Antibody Fv variants against a rhodanese-like domain-containing protein from Ancylomarina

The site on this Ancylomarina rhodanese-like domain-containing protein poses a problem of mixed chemistry. Its helices display hydrophobic side chains among lysines, arginine and acidic residues, with loops alongside. A binder has to cover the nonpolar surface without burying charged groups that lack a partner. The structures described here, and every effect on binding, are computed predictions rather than measurements.

Target sequence: MKRIFLICLLILMTGLASQAQKIEFKKISAKKFQSLIQKDNNHVLIDVSRKIDHIEGYIAGALFAESSEKLYSILDTTPSSRSILVYCRYGKRSQKACWLIAEKYPHKIYSLAKGFEDWKAKGYKLVN

Starting Fv, heavy and light chains: VH: QVQLVQSGAEVKKPGSSVKVSCKASGGFSDSISISWVRQAPGQGLEWMGGIIPDFEFTNYAQKFQGRVTITADESSAYMELSSLRSEDTAVYYCATQDYKRIGGQLAYWGQGTLVTVSS VL: DIQMTQSPSTLSASVGDRVTITCRASQNIRNVLAWYQQKPGKAPNLLIYKASNLQTGVPSRFSGSGSGTEFTLTISSLQPDDLATYYCQQYKTHYTFGQGTKVEVK

Here is the predicted structure of the unmutated complex.
């Protein structure tokens, strides 16, 4: 039983490593998202929320992309060396945006896993 | 696995319009985009346009701009082509991209809908 | 729109042969390219995405390479099941397909 469990665990870890080499973006916590924003200016922060969601605030420095046309317009002028940080209200729309970016652009890409609602709930800085 | 089922074959007169439907089993909630691709008899594949429902964004190939309208709801996508000509005789496919699959483009295809334009 | 040009248009090969199909883009598309296989009367099937990544369930004898403007699909050892028409497709800006390459048995 222990050997079978260990083999299954190793297979999972090996599978995760193989999948990580194919991962086009990372889902990260609010803490990590803030640390990347504060680390340097070698990033672009993009809010892909619907326009109505902005009435509850946004993260300072975010570029707004309520449409895929706006999203691609931003990325077409962004040097490939810059990382892309993407968020929306709950984290689902931003994951889809990250897949769109990853298919067409060679950036390091990060999604705020639980969205702006989690960012607010944890008390991180926002603009109203 | 997403299965796409399209509406049946149609015979149309020149100058009329056609609207082809595409229904996804379980809806389009896991899809990033829905595209329409046609293939005239004996010819290659031709992308007509697409819609990204979550962003409410449509994008059309230049050749079809002004004649094609693509729409979608939670479970179905629609392609309407107006001012039909005999050269529009083709099989029309819907196809979708699924964000769950790494790097996958048009990963799931409908069975195709034959549209014949004749007098 | 970005034009995609395939060569050859038709290719005759024997079972076991190495088959190479080339696709050229009219401008730099980095690696934003897919390959599809289509058998008569059927919808296309995705083989390769992002120039070199094999779609799940596709046999390992298929491989893709290239970046920028020139791309290659290779079948290392042609099988009878591989007789089909193959299309490249760029998806950087809009989607455009190559004109297709029909692979036939000698």

Numbering is sequential along each chain. Each variant is made from the baseline, the best design up to that point, and compared with it.

1. Heavy-chain p.Ile52Asp and p.Tyr99Ile alter CDR-H2 and CDR-H3. Ile52 rests against target Leu100, and Tyr99 against target Lys96 and Trp99. The variant is expected to be a weaker binder and is not kept. It cannot be placed reliably on the target, so its contacts are unknown. A carboxylate beside a leucine and the loss of an aromatic ring are both plausible costs.

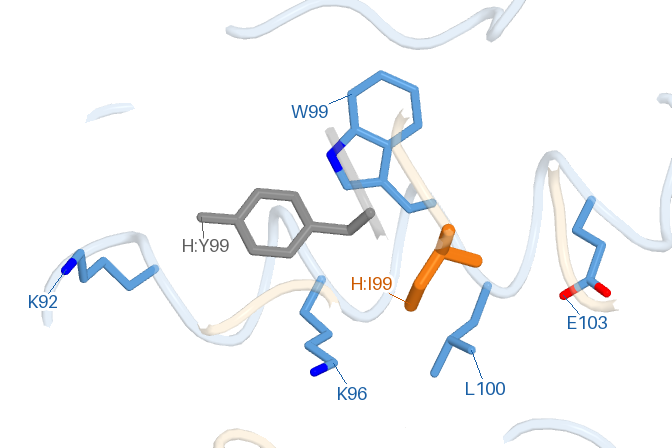
Heavy-chain p.Tyr99Ile near target Lys96, Trp99 and Leu100, with the old side chain in gray, the new one in orange and target residues in blue. Throughout, dashed lines are the polar contacts of just the one model drawn; the description keeps to bonds found in a majority of the models.

2. Heavy-chain p.Phe55Leu replaces a CDR-H2 ring that contacts target Ser67, Ser68, Arg93, Ala97 and Leu100. The modelled interaction gets stronger, and this variant becomes the baseline. Leu55 packs against Arg93 and Ala97, and its backbone forms a hydrogen bond to Arg93, although light-chain Lys50 and Tyr91 lose hydrogen bonds to the target. The smaller hydrophobic side chain may let the loop settle into a position that suits the new bond.

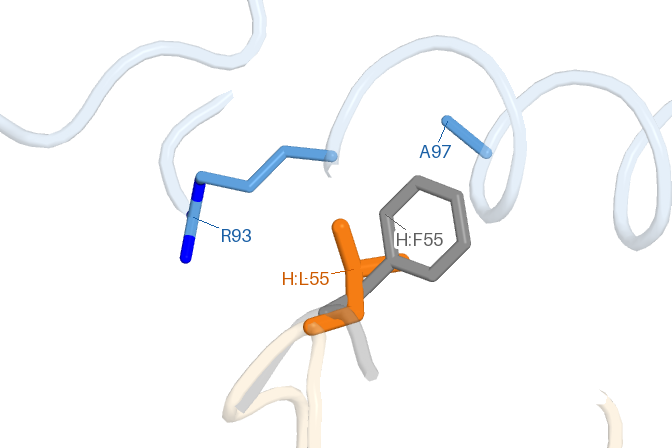
Heavy-chain p.Phe55Leu with target Arg93 and Ala97, the old binder superposed on the new pose.

3. Heavy-chain p.Arg101Phe, in CDR-H3, is paired with light-chain p.Thr93Ser, in CDR-L3. Arg101 only grazes target Lys22, and Thr93 only grazes target Asp76. A much weaker binder is expected, and the baseline stands. No dependable pose emerges, and the slight contacts of the original residues do not explain so large a loss.

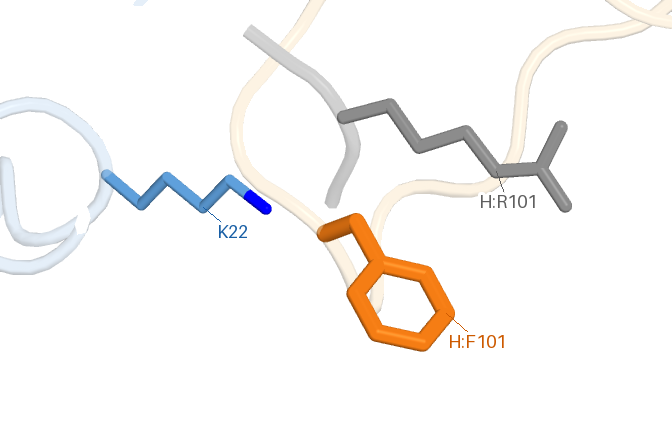
Heavy-chain p.Arg101Phe beside target Lys22.

4. The heavy chain receives p.Asn59Pro, p.Ile102Val and p.Gly103Asn. Asn59 hydrogen-bonds to target Ser68, Ile102 lies against target Lys22, and Gly103 has no consistent contact. This variant is expected to be a stronger binder, and all three mutations are carried forward. The new residues touch little: Pro59 brushes Ser68, Asn103 brushes target Glu103, and Val102 has no stable partner. Elsewhere, heavy-chain Leu55 and Glu56 gain packing against target Lys96 and Arg50, respectively, and light-chain Tyr91 regains its backbone hydrogen bond to target Lys104. Adding proline and removing glycine both restrict a backbone, so the benefit may lie in loop shape, though no single mutation can be credited.

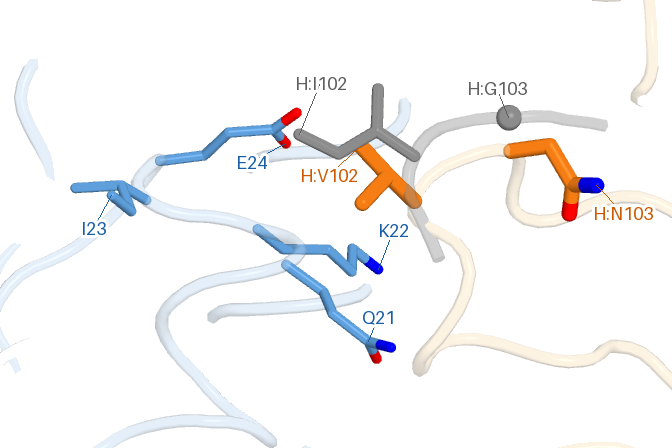
Heavy-chain p.Ile102Val and p.Gly103Asn near target Gln21, Lys22, Ile23 and Glu24.

5. Heavy-chain p.Leu55Phe restores the starting residue. In this baseline, Leu55 contacts target Val48, Arg93, Lys96 and Ala97 and makes its backbone hydrogen bond to Arg93. The modelled interaction gets weaker, so leucine stays. Phe55 still meets Arg93, Lys96 and Ala97 and reaches Leu100, but gives up Val48 and the hydrogen bond. As in variant 2, the ring appears to fit less well than the branched chain.

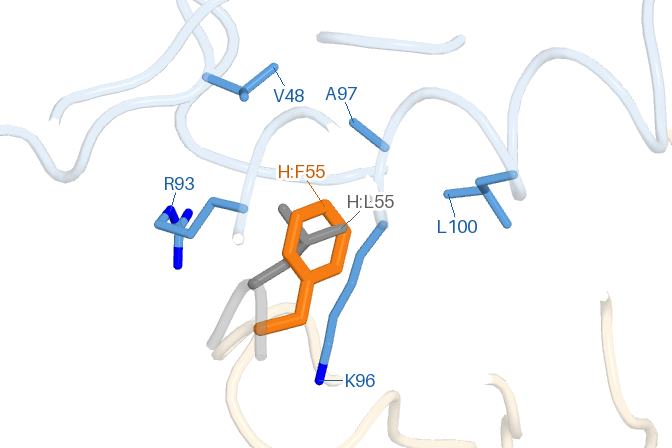
Heavy-chain p.Leu55Phe among target Val48, Arg93, Lys96, Ala97 and Leu100.

6. Heavy-chain p.Leu55Ser puts a small polar residue in place of the same leucine, which sits against target Val48, Arg93, Lys96 and Ala97. The result is expected to be a far weaker binder and is discarded. Its position on the target is too uncertain to assign contacts. Serine probably leaves this nonpolar surface uncovered, which suggests that the position needs hydrophobic bulk as well as a suitable shape.

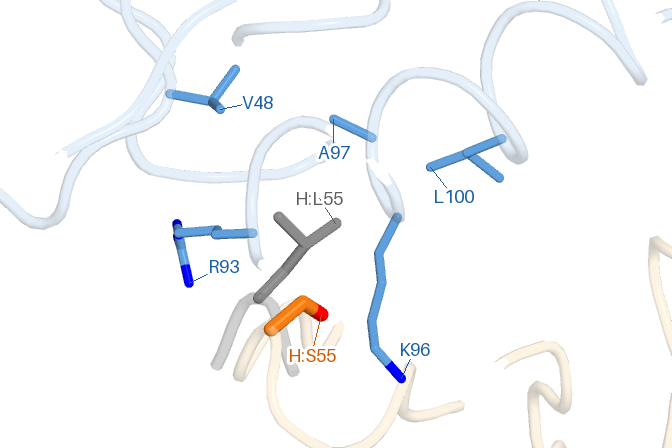
Heavy-chain p.Leu55Ser with target Val48, Arg93, Lys96 and Ala97.

7. Heavy-chain p.Tyr99Asn exchanges the ring lying against target Lys96 and Trp99 for a short amide. The modelled interaction gets weaker, and the baseline is unchanged. Asn99 makes only a glancing contact with Trp99 and no longer packs against Lys96. A broad aromatic face can cover both an indole and the methylene chain of a lysine, and asparagine is probably too small and polar to do so.

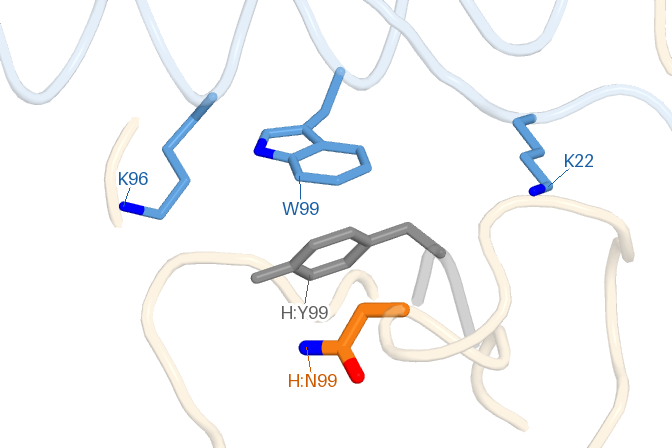
Heavy-chain p.Tyr99Asn near target Lys22, Lys96 and Trp99.

8. Heavy-chain p.Ile32Glu and p.Tyr99Trp are combined with light-chain p.Arg30Ile. Ile32, in CDR-H1, grazes target Lys96, and Tyr99 contacts target Lys96 and Trp99. Arg30, in CDR-L1, hydrogen-bonds to the backbone of target Lys104 and leans on Tyr105. This variant is expected to be a much weaker binder and is set aside. Glu32 forms no salt bridge with Lys96, the new tryptophan keeps the tyrosine's partners, and Ile30 only skims Lys104. Losing the arginine's contacts is a likely cost, but the three effects cannot be separated.

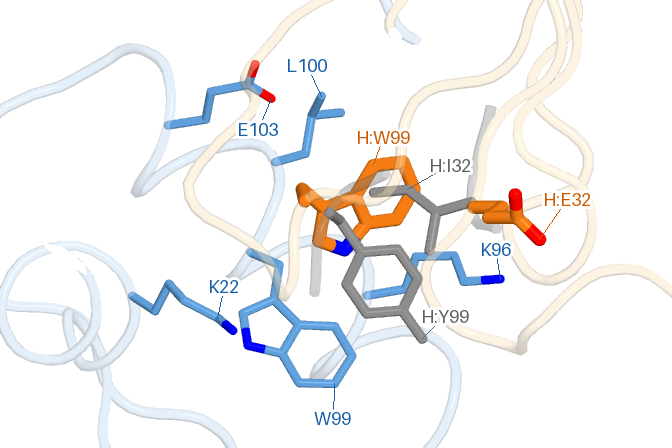
Heavy-chain p.Tyr99Trp and p.Ile32Glu with target Lys96, Trp99, Leu100 and Glu103.

9. Heavy-chain p.Val102Arg accompanies light-chain p.Val32Tyr. Val102 has no consistent target contact, while Val32, in CDR-L1, sits against target Lys104. A weaker binder is expected, and neither mutation is retained. Arg102 grazes target Trp99, and Tyr32 adds a hydrogen bond to the Lys104 backbone. Other gains include a salt bridge from heavy-chain Asp54 to target Lys92. However, heavy-chain Glu56 loses its packing with target Arg50, and light-chain Arg30 and Tyr91 lose theirs with target Tyr105 and Glu103. The larger side chains may disturb more than their new bonds repay.

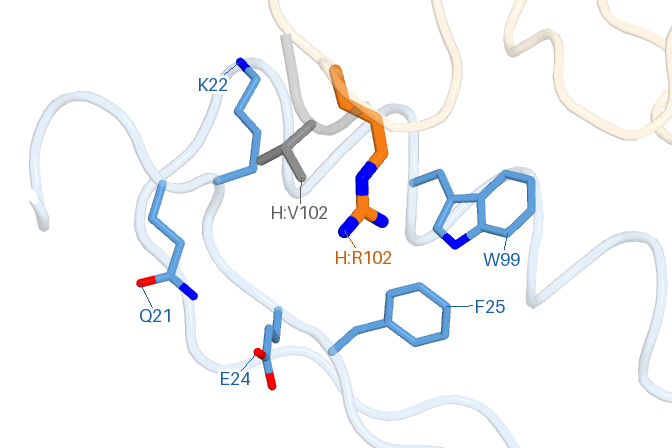
Heavy-chain p.Val102Arg near target Gln21, Lys22, Phe25 and Trp99.

10. Heavy-chain p.Arg101Phe and light-chain p.Thr93Ser, the pair from variant 3, are applied to the present baseline. Here Arg101 has no stable contact, and Thr93 grazes target Asp76. The modelled interaction gets stronger, and both mutations enter the baseline. Phe101 packs against target Ala20 and Lys22, while Ser93 lightly touches target Tyr72 and Asp76. Heavy-chain Lys100 and Val102 now form backbone-to-backbone hydrogen bonds with target Ile23 and Gln21, respectively, and Val102 also rests on Ile23. Replacing a positive charge near Lys22 with a ring may help CDR-H3 lie along this segment, although serine's share is not isolated. The contrast with variant 3 suggests that the pair depends on the mutations from variant 4.

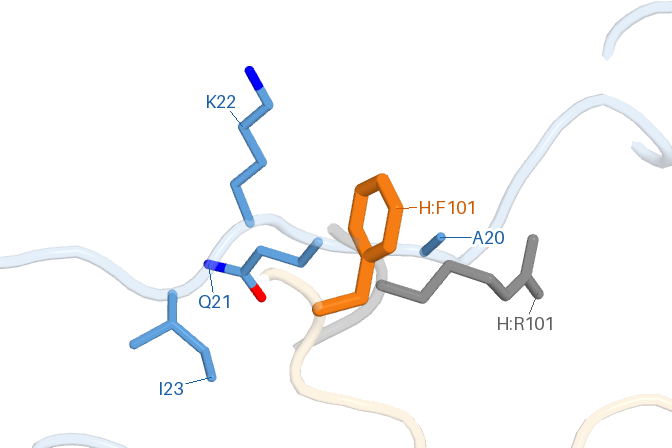
Heavy-chain p.Arg101Phe alongside target Ala20, Gln21, Lys22 and Ile23.

11. Heavy-chain p.Pro59Asn and p.Tyr99Ile are joined by light-chain p.His94Lys. Pro59 brushes target Ser68 and Glu69, Tyr99 covers target Lys96 and Trp99, and His94, in CDR-L3, packs against Glu69. The modelled interaction gets much weaker, so the baseline holds. Ile99 keeps only Lys96, and neither Asn59 nor Lys94 finds a lasting partner, despite the lysine's charge being opposite to that of Glu69. The salt bridge between heavy-chain Glu56 and target Arg50 also disappears. The cost may be spread over several positions.

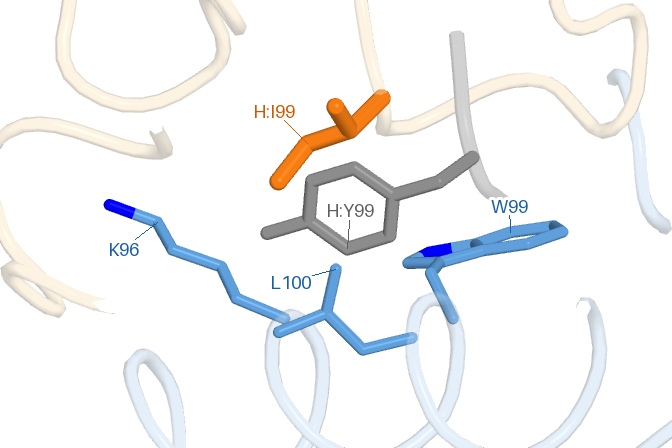
Heavy-chain p.Tyr99Ile with target Lys96, Trp99 and Leu100.

12. Heavy-chain p.Leu55Phe and p.Pro59Asn return two positions to their starting residues. Leu55 contacts target Arg93, Lys96 and Ala97, with a backbone hydrogen bond to Arg93, and Pro59 skims target Ser68 and Glu69. The variant is expected to be a far weaker binder and is dropped. Phe55 keeps the packing partners but not the hydrogen bond, and Asn59 remains peripheral. Heavy-chain Tyr99 trades target Lys96 for Glu103, and light-chain His94 leaves Glu69. An altered CDR-H2 may unsettle the other loops as well.

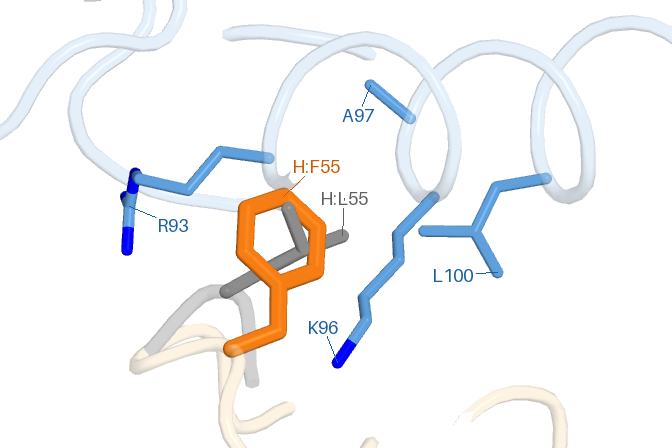
Heavy-chain p.Leu55Phe near target Arg93, Lys96, Ala97 and Leu100.

13. Heavy-chain p.Pro59Asn and p.Tyr99Ile are made with light-chain p.Leu54Phe. Pro59 lightly touches target Ser68 and Glu69, Tyr99 meets target Lys96 and Trp99, and Leu54, in CDR-L2, has no steady partner. A much weaker binder is expected, and the mutations are not kept. Asn59 hydrogen-bonds to Ser68, Ile99 retains the tyrosine's partners, and Phe54 stays unengaged. Light-chain Arg30 loses target Pro106, and light-chain Lys50 loses its hydrogen bond to the target Glu103 backbone. Contacts at the mutated positions do not account for the decline.

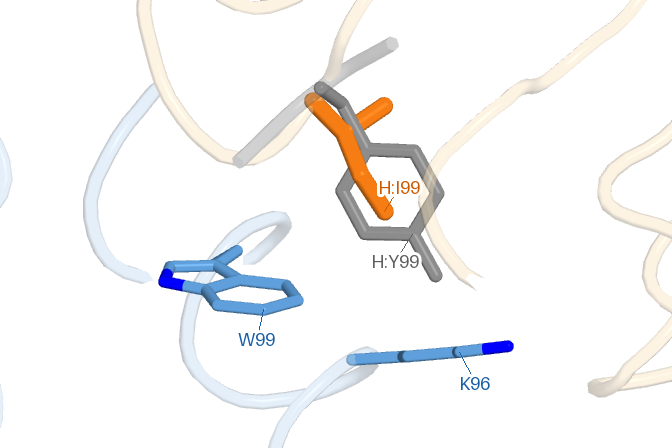
Heavy-chain p.Tyr99Ile with target Lys96 and Trp99, the old binder superposed on the new pose.

14. Heavy-chain p.Leu55Phe is made alone on this baseline, where the leucine packs against target Arg93, Lys96 and Ala97 and its backbone bonds to Arg93. The modelled interaction gets far weaker, and leucine is retained. Phe55 spreads onto target Ser67, Ser68 and Leu100 but lacks the hydrogen bond. The pose moves, and heavy-chain Phe57 loses target Glu66 and Ser67. The ring seems to win its wider footprint by displacing its neighbour, and this mutation alone could account for the outcome of variant 12.

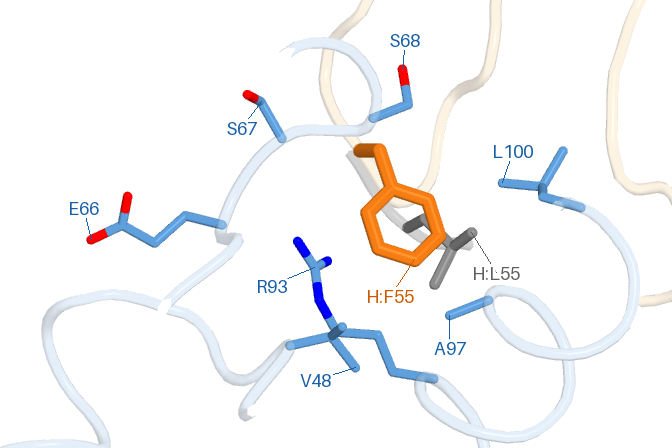
Heavy-chain p.Leu55Phe among target Glu66, Ser67, Ser68, Arg93, Ala97 and Leu100.

15. Heavy-chain p.Leu55Phe and p.Tyr99Ile are combined with light-chain p.Arg30Asn. Leu55 engages target Arg93, Lys96 and Ala97, and Tyr99 engages target Lys96 and Trp99. Arg30 bonds to the backbone of target Lys104 and lies against Tyr105 and Pro106. This variant is expected to be a much weaker binder, leaving the baseline in place. The Fv shifts, CDR-H1 contacts rearrange, and Phe55 leaves Arg93 and Lys96 for Val48, Ser67, Ser68 and Leu100 while keeping Ala97. Ile99 holds its partners, but Asn30 makes no stable contact, probably because it is too short. Since p.Leu55Phe is already costly alone, the other contributions remain uncertain.

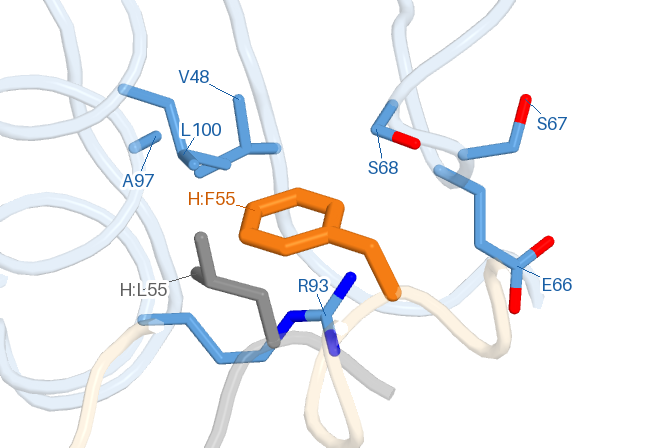
Heavy-chain p.Leu55Phe with target Val48, Ser67, Ser68, Arg93, Ala97 and Leu100.

16. Heavy-chain p.Pro59Asn and p.Phe101Leu come with light-chain p.His94Lys. Pro59 grazes target Ser68 and Glu69, Phe101 rests on target Ala20 and Lys22, and His94 contacts Glu69. The modelled interaction gets much weaker, and the variant is discarded. Asn59 only brushes Ser68, while Leu101 and Lys94 have no consistent contacts. The pose changes, and the backbone hydrogen bonds from heavy-chain Lys100 and Val102 to target Ile23 and Gln21 are lost. The ring at position 101 may support that pairing, but the accompanying mutations prevent a firm assignment.

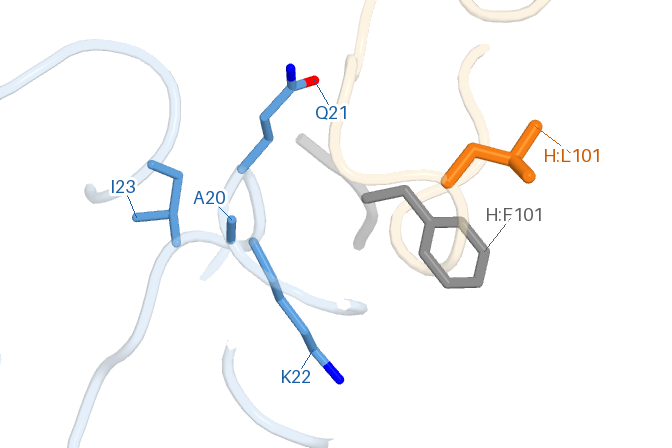
Heavy-chain p.Phe101Leu beside target Ala20, Gln21, Lys22 and Ile23.

17. Heavy-chain p.Pro59Asn and p.Tyr99Ile are made with the light chain untouched. Pro59 skims target Ser68 and Glu69, and Tyr99 lies against target Lys96 and Trp99. A far weaker binder is expected, and the baseline remains. Asn59 has the same faint contacts, and Ile99 keeps the tyrosine's partners and adds target Leu100, so the contacts do not explain the loss. Proline's rigidity, tyrosine's flat face or both may matter. This pair could also account for variants 11 and 13 without their light-chain mutations.

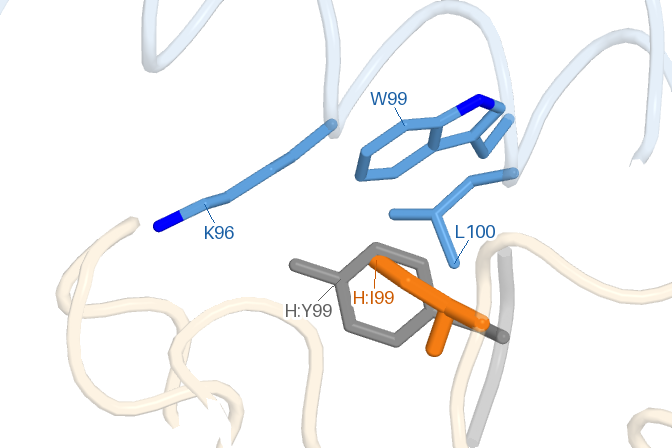
Heavy-chain p.Tyr99Ile near target Lys96, Trp99 and Leu100.

The best design overall is variant 10, which carries heavy-chain p.Phe55Leu, p.Asn59Pro, p.Arg101Phe, p.Ile102Val and p.Gly103Asn, with light-chain p.Thr93Ser. It is expected to be a much stronger binder than the starting Fv, and its interface is predicted with confidence.

Final Fv: VH: QVQLVQSGAEVKKPGSSVKVSCKASGGFSDSISISWVRQAPGQGLEWMGGIIPDLEFTPYAQKFQGRVTITADESSAYMELSSLRSEDTAVYYCATQDYKFVNGQLAYWGQGTLVTVSS VL: DIQMTQSPSTLSASVGDRVTITCRASQNIRNVLAWYQQKPGKAPNLLIYKASNLQTGVPSRFSGSGSGTEFTLTISSLQPDDLATYYCQQYKSHYTFGQGTKVEVK

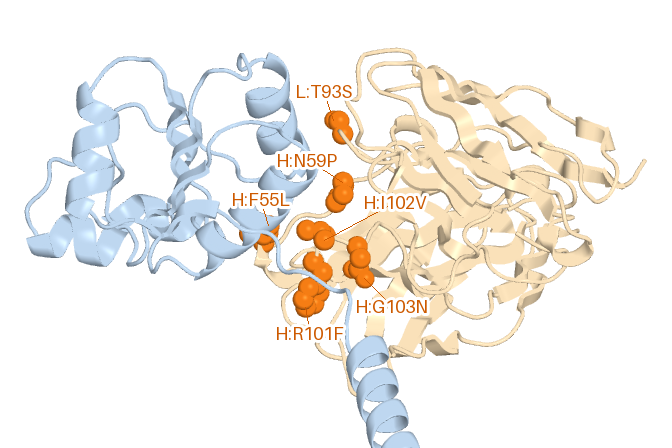
The final complex, with the target in pale blue, the binder in pale orange and side chains that differ from the start as orange spheres.

The predictions favor a binder that covers the target helix running from Arg93 to Lys104 with well-fitted nonpolar groups. The clearest preference is at heavy-chain position 55, where leucine meets target Arg93, Lys96 and Ala97 and is favored over both the larger phenylalanine and the small, polar serine. Heavy-chain Tyr99 covers target Lys96 and Trp99. Asparagine is disfavored there, while isoleucine and tryptophan appear only in combinations, all predicted to be weaker. Heavy-chain Ile52 and Phe57 cover target Leu100, and the acidic Asp54 and Glu56 pair with target Lys96 and Arg50.

Around this core, the favored design lays CDR-H3 along target Ala20 to Ile23, using aromatic Phe101 and the backbones of Lys100 and Val102. This arrangement appears with heavy-chain Pro59, Val102 and Asn103 in place, so they are best kept together. On the light chain, the long, hydrogen-bonding Arg30 reaches target Lys104 to Pro106, the small Val32 sits against Lys104, Lys92 forms a salt bridge with target Asp76, and His94 contacts target Glu69, although none of these is tested singly. The predictions argue against shortening Arg30 or reverting Pro59 in the combinations examined, and against assuming that a wider footprint or an opposite charge will improve binding.